A surface that mixes charged and nonpolar groups poses a double problem: a binder must cover the nonpolar parts without leaving nearby charges cut off from both water and a partner. The site on this target, a bacterial DUF7662 domain-containing protein, was such a mixture, spread over helices and their adjoining loops.

Target sequence: MTGEYQALHKYLQDRFADRIVLTFGEIEDLLGFALPEAARMQPQWWGGADPPAPRSAQADAWALASRTATVNMASRSVVFERHSPLDARRAR

Starting nanobody, numbered sequentially rather than by an antibody scheme: QVQLQESGGGLVQAGGSLRLSCAASGSTISGRNATWYRQAPGKQREWVATMLRDGETLYASSVEGRFTLSRDNAKNTVYLQMNSLKPEDTAVYYCNLYVDGERYWGQGTQVTVSS

The two are predicted to dock like this:
């Protein structure tokens, strides 16, 4: 894992909880820079688009930590869950 | 208002060590995440390490096991201990605070690792 979202990846990888909730502000504090406008306005930036979005550096941050992201635009927060059965054995 | 000053850089041979300091004024470091970045000539700025406000530390894979963060709240300073330095660690090192939507940077300190 490399790139500007590596801090988020390491944060998510080091947590044992199945469900991690971070506000946009908490994510920005962690990264040390503002989220792009797309992250704030477009749920597709966090994944789950139709058609599927191209692979992205931000998606690797949670996908390579064995998590999915679900954004709540009204509360400006993201839930990062372990959701893959293939990865459940690593969470204990 | 928030000001950061890095120090401790220099020239060192591969395998050597340096300790960088980031001294802050206008904000406390203990209540915030503090981050080190580095930038080599002609390359993009690279995340190195973050100390979270609760004291937890996160490291880029390229430096994990070699670099260690610490904090001295009395001096309002974060330290980056860099051991087993390699030529690819050569860069200007910057510390950063992200406060209320604004990024604050120091002027950087040069680290040069010769082979």
């Amino acid at each position: 894992m490399t790139g500007e979202y590596q801090a988020l990846h390491k944060y998510l990888q080091d947590r044992f909880a199945d469900r991690i909730v971070l506000t946009f502000g908490e994510i920005e504090d962690l990264l040390g820079f503002a989220l792009p406008e797309a992250a704030r306005m477009q749920p597709q930036w966090w994944g789950g688009a139709d058609p599927p979005a191209p692979r992205s550096a931000q998606a690797d941050a949670w996908a390579l930590a064995s998590r999915t992201a679900t954004v709540n635009m009204a509360s400006r927060s993201v839930v990062f869950e372990r959701h893959s059965p293939l990865d459940a054995r690593r969470a204990r | 208002q928030v000001q950061l000053q890095e120090s401790g850089g220099g020239l060192v041979q591969a395998g050597g060590s340096l300790r960088l300091s980031c001294a802050a004024s206008g904000s406390t470091i203990s209540g915030r995440n503090a981050t080190w970045y580095r930038q080599a000539p002609g390359k993009q700025r690279e995340w190195v390490a973050t100390m979270l406000r609760d004291g937890e530390t996160l490291y880029a894979s390229s430096v994990e096991g070699r670099f260690t963060l610490s904090r001295d709240n009395a001096k309002n300073t974060v330290y980056l201990q860099m051991n087993s330095l390699k030529p690819e660690d050569t860069a200007v090192y910057y510390c950063n605070l992200y406060v209320d939507g604004e990024r604050y940077w120091g002027q950087g300190t040069q680290v040069t690792v010769s082979s």

All structures and binding changes came from a model's predictions for each variant's interface, and none was measured.

At the start, binder Trp47, Leu52 and Leu58 lay along the target helix bearing Ala7, Lys10 and Tyr11. Binder Asn33 and Arg53 held target Asp29, while binder Tyr98 and Arg103 covered the target loop around Gly32 and Phe33. Each design was made from the best binder so far, called the parent, and compared with it.

The first design changed Leu52 to Glu in CDR2 and Tyr98 to Asn in CDR3, and predicted binding worsened greatly. No reliable complex emerged. A charge beside target Tyr11, or the loss of the ring covering target Gly32 to Ala34, could each have been responsible.

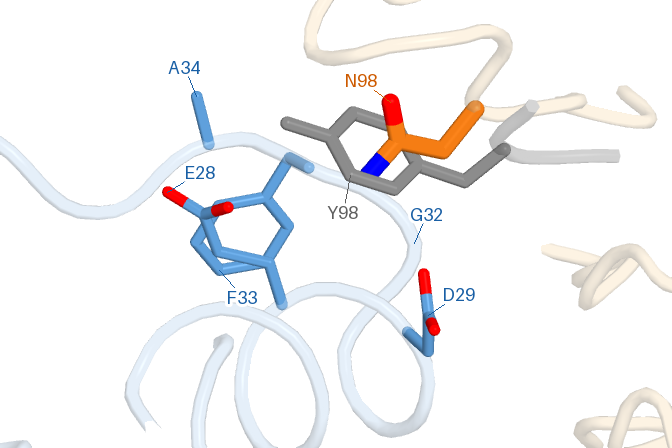
Tyr98 to Asn, with the old side chain gray, the new one orange, and target Glu28, Asp29 and Gly32 to Ala34 blue. Each close-up shows one of several predicted models, with close polar atoms joined by dashes; a bond that most other predictions lack is treated as absent in the text.

The binder was next altered by Asp54 to Ser in CDR2 and Val99 to Lys in CDR3, and its modelled grip stayed about the same. Neither position made lasting contact with the target before or after, and the parent was kept.

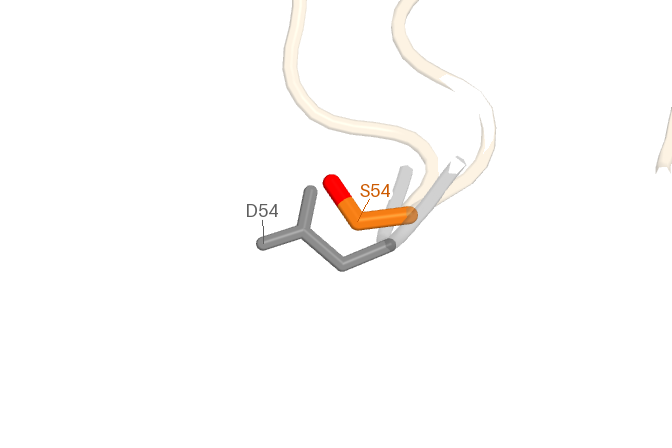
Asp54 to Ser, with no target residue near enough to draw.

Following Asn33 to Thr in CDR1 and Leu52 to Met, the target was expected to be bound better. Thr33 kept the hydrogen bond to the backbone of target Asp29 and added packing against Asp29 and Gly32. Met52 still met target Tyr11 and also reached Leu30. The extra packing may have outweighed hydrogen bonds lost by framework Tyr37 and Ser61, although binder Arg103 also gained a salt bridge to target Glu4. This design became the parent.

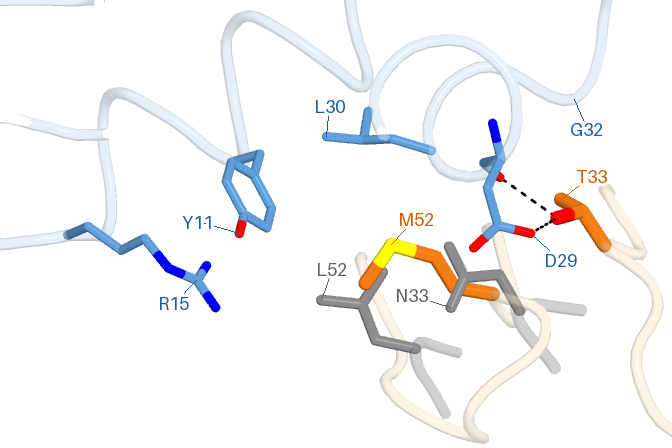
Asn33 to Thr and Leu52 to Met, near target Tyr11, Asp29, Leu30 and Gly32.

With Arg53 to Tyr in CDR2 and Arg103 to Gly in CDR3 introduced, predicted affinity fell sharply, and the binder could not be placed with confidence. Arg53 had rested against target Asp29, and Arg103 had engaged Glu4 and Phe33, so removing positive charge near these acids was a plausible cause.

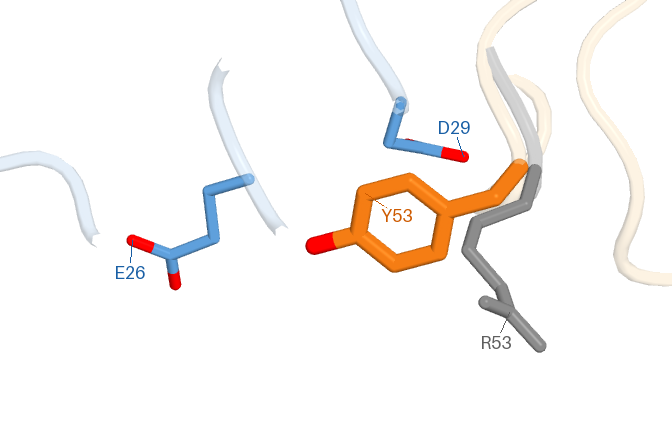
Arg53 to Tyr, overlaid on the parent's pose, near target Glu26 and Asp29.

Changing Met52 to Trp and Arg103 to His was a large loss for computed binding, and left the pose uncertain. Tryptophan may have been too bulky beside target Tyr11 and Leu30, while the shorter, mostly neutral histidine was unlikely to preserve the bridge to target Glu4.

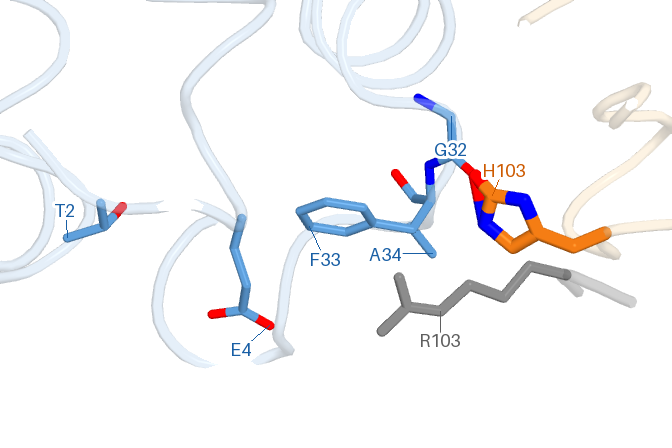
Arg103 to His, near target Glu4, Gly32 and Phe33.

For Tyr59 to Gln in CDR2, Tyr98 to Arg and Arg103 to Ile, the predicted verdict was much weaker binding. Binder position 59 still only grazed target Lys10, and Ile103 kept Phe33 but lost Glu4. Arg98 formed salt bridges with target Glu28 and Asp29 but left Gly32 and Phe33, and binder Thr33 lost its hydrogen bond. New charge pairs apparently could not repay these losses.

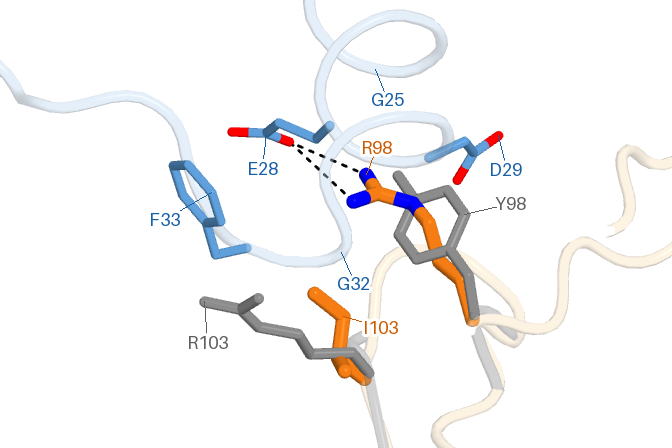
Tyr98 to Arg and Arg103 to Ile, with the parent overlaid on the new pose, near target Glu28, Asp29 and Phe33.

Another design changed Thr33 to Gln and Tyr98 to Ile, and the modelled grip loosened greatly. Gln33 still bonded to target Asp29 but no longer met Gly32. Ile98 touched Asp29 in place of Glu28, Gly32 and Phe33, and binder Arg103 lost its partners too, suggesting that uncovering the target loop was costly.

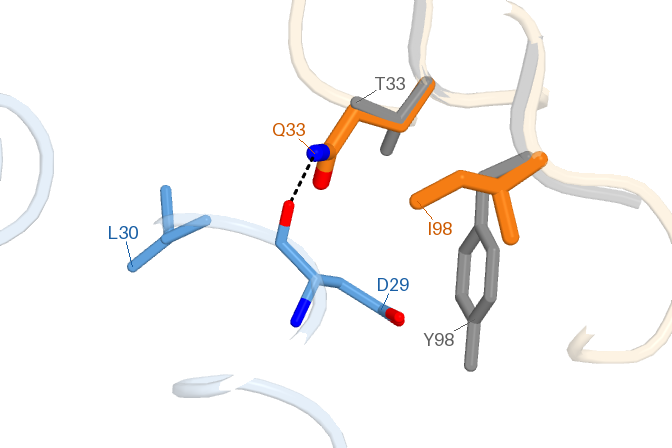
Tyr98 to Ile and Thr33 to Gln, near target Asp29 and Leu30.

Following Thr33 to Leu, with Thr50 to Ile and Glu56 to Arg in CDR2, far poorer binding was predicted. There was no dependable pose to explain it. In the parent, Thr50 had only brushed target Ala7 and Leu30, but Glu56 had paired with target Arg15, which an arginine might repel.

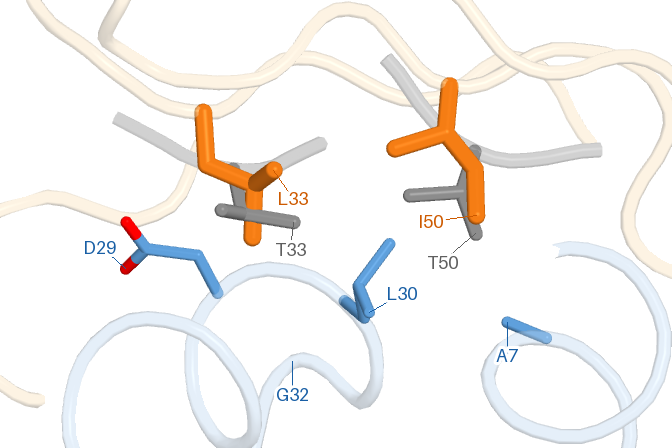
Thr33 to Leu and Thr50 to Ile, near target Ala7, Asp29, Leu30 and Gly32.

With Arg32 to Ser in CDR1 and Tyr98 to Phe introduced, predicted affinity rose. Binder position 32 made no steady contact in either form. Phe98 kept the ring's packing against target Glu28, Gly32 and Phe33 and extended it to Ala34, while binder Met52 gained Asp29 and Arg103 lost its bridge to Glu4. Shedding the hydroxyl may have let the ring settle better, although the two substitutions were not separated. Both passed into the new parent.

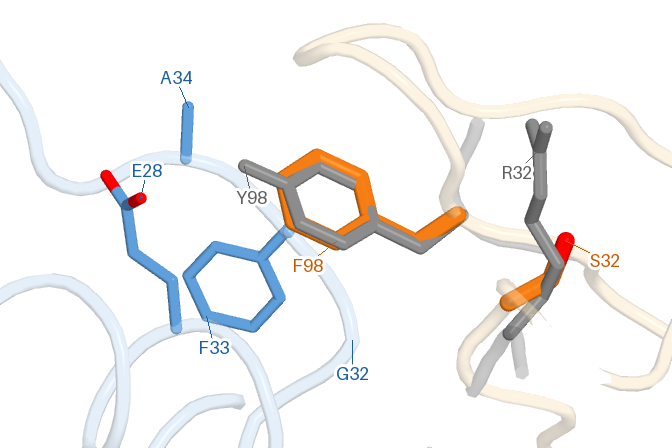
Tyr98 to Phe and Arg32 to Ser, with target Glu28 and Gly32 to Ala34.

Changing Leu58 to Arg in CDR2 and Gly101 to Ala in CDR3 was a heavy loss for computed binding. Leu58 had lain against target Ala7, Lys10 and Tyr11. Arginine kept Tyr11 and paired with Asp14, but gave up the other packing and brought its charge close to Lys10, probably a poor exchange. Ala101 scarcely reached target Ala34, and binder Thr33 lost its bond to the Asp29 backbone.

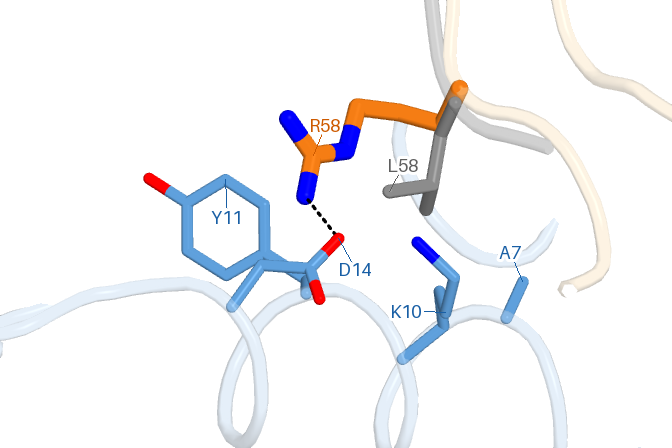
Leu58 to Arg, near target Ala7, Lys10, Tyr11 and Asp14.

For Thr33 to Asp, Arg53 to Leu and Leu58 to Arg, the prediction was much worse binding, with no trustworthy complex. In the parent, Thr33 and Arg53 both hydrogen-bonded to target Asp29, and Arg53 also paired with its charge. Removing that positive partner while adding an acid nearby was probably unfavorable.

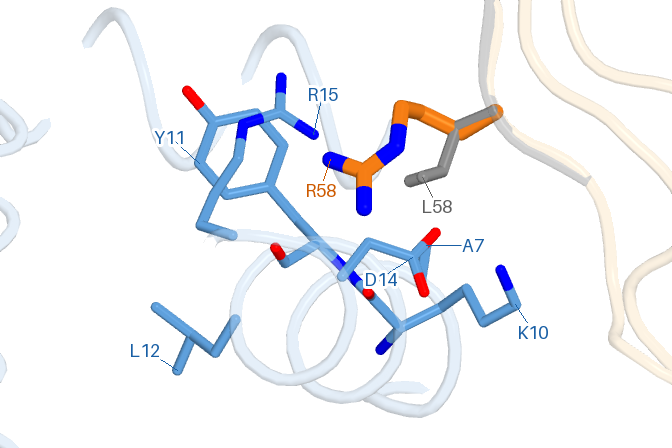
Leu58 to Arg, overlaid on the parent's pose, near target Lys10, Tyr11, Asp14 and Arg15.

The binder was then altered by Thr33 to Leu and Leu58 to Ile, and its modelled grip weakened greatly. Leu33 touched target Asp29 but could not replace threonine's hydrogen bonds, and the backbone of binder Arg53 also let go of that residue. Packing against target Gly32 disappeared, and Ile58 kept Ala7 and Tyr11 but lost Lys10.

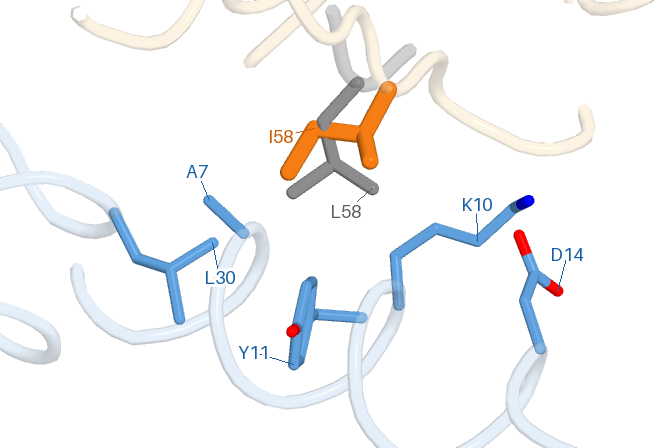
Leu58 to Ile, near target Ala7, Lys10, Tyr11 and Leu30.

Following Phe98 to Tyr, Gly101 to Met and Arg103 to Met, the target was expected to be bound less well. Tyr98 exchanged packing against target Ala34 for a hydrogen bond to its backbone, Met101 merely skimmed Arg40, and Met103 retained Phe33. Binder Met52 and Arg53 each lost a contact with target Asp29. The loop stayed covered, which perhaps limited the damage.

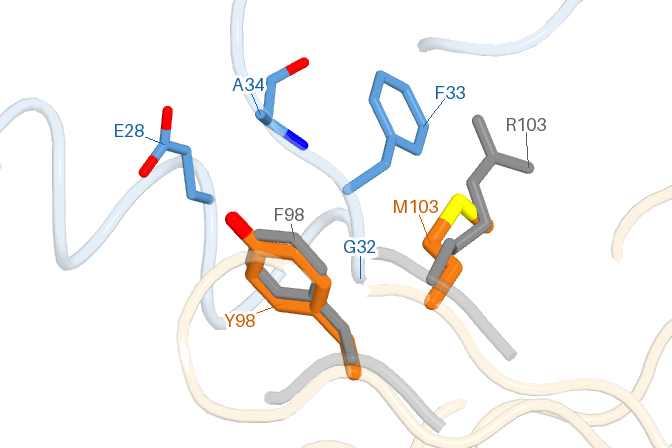
Phe98 to Tyr and Arg103 to Met, near target Glu28 and Gly32 to Ala34.

With Leu58 to Phe, Phe98 to Ile and Arg103 to Asn introduced, predicted affinity dropped steeply, and no convincing pose was found. Both side chains covering target Phe33 had been shortened, a possible cause, but the share of each substitution could not be determined.

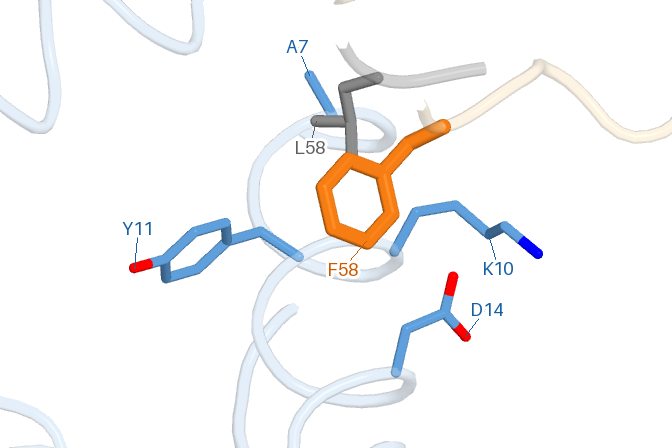
Leu58 to Phe, near target Ala7, Lys10, Tyr11 and Asp14.

Changing Gly31 to Glu in CDR1, Glu56 to Phe and Leu58 to Phe was a gain for computed binding. Glu31 found no steady partner. Phe56 traded the salt bridge with target Arg15 for packing against Tyr11, and Phe58 kept Ala7 and Tyr11 while exchanging Lys10 for Leu30. The two rings probably covered this nonpolar patch more fully. This design became the parent, and suggested that Phe58 alone had not caused the preceding loss.

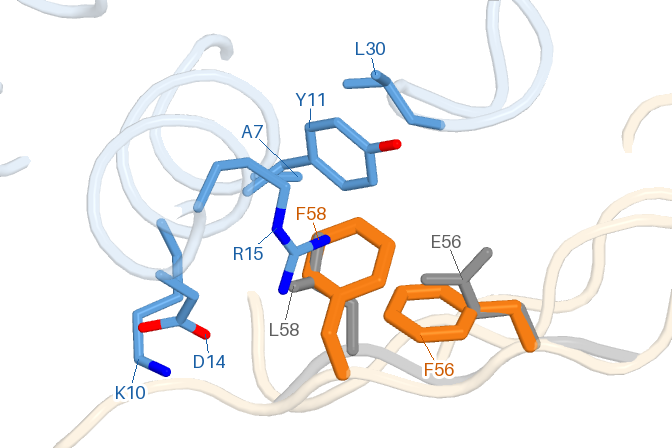
Leu58 to Phe and Glu56 to Phe, near target Ala7, Tyr11, Arg15 and Leu30.

For Met52 to Asn, Arg53 to Leu and Phe98 to Ile, the predicted verdict was far weaker binding, and the parent was kept. The new pose was unreliable, but the substitutions had removed a nonpolar partner of target Leu30, the charge paired with Asp29 and the ring over the loop.

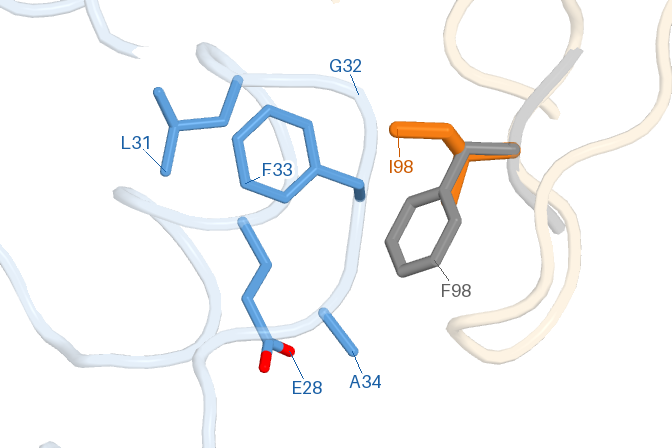
Phe98 to Ile, overlaid on the parent's pose, near target Glu28 and Leu31 to Ala34.

The best design overall carried Gly31 to Glu, Arg32 to Ser, Asn33 to Thr, Leu52 to Met, Glu56 to Phe, Leu58 to Phe and Tyr98 to Phe. It had a confidently modelled interface and was predicted to bind far better than the starting nanobody.

Its sequence: QVQLQESGGGLVQAGGSLRLSCAASGSTISESTATWYRQAPGKQREWVATMMRDGFTFYASSVEGRFTLSRDNAKNTVYLQMNSLKPEDTAVYYCNLFVDGERYWGQGTQVTVSS

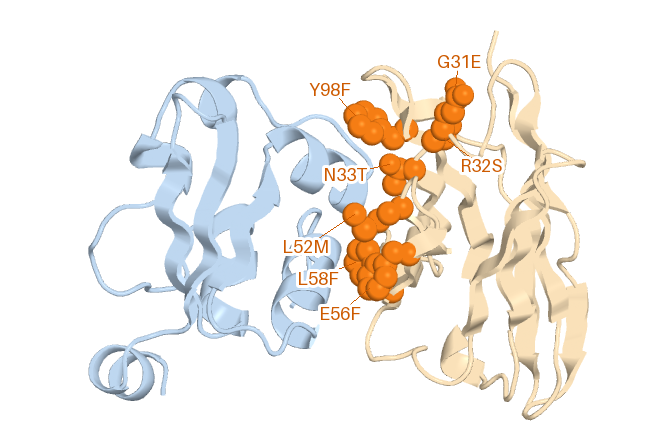
The whole final complex, with the target pale blue, the binder pale orange and the side chains that differ from the start as orange spheres.

Because substitutions always came in groups, the preferences of single positions remained inferences. Around target Asp29, the predictions favored a small hydrogen-bonding side chain at binder position 33, as in threonine, and a positive arginine at 53. Over target Ala7, Tyr11 and Leu30, they favored nonpolar cover from a flexible methionine at binder position 52 and phenylalanines at 56 and 58, while framework Trp47 and Glu64 held target Lys10. On the target loop from Gly32 to Ala34, they favored a phenylalanine ring at binder position 98, supported by Arg103.

The predictions disfavored designs with leucine, glutamine or aspartate at binder position 33, polar or very bulky residues at 52, arginine at 56 or 58, a nonaromatic residue at 98, or a replacement for Arg53 or Arg103. Overall, they favored close packing and intact hydrogen bonds to target Asp29 over additional salt bridges.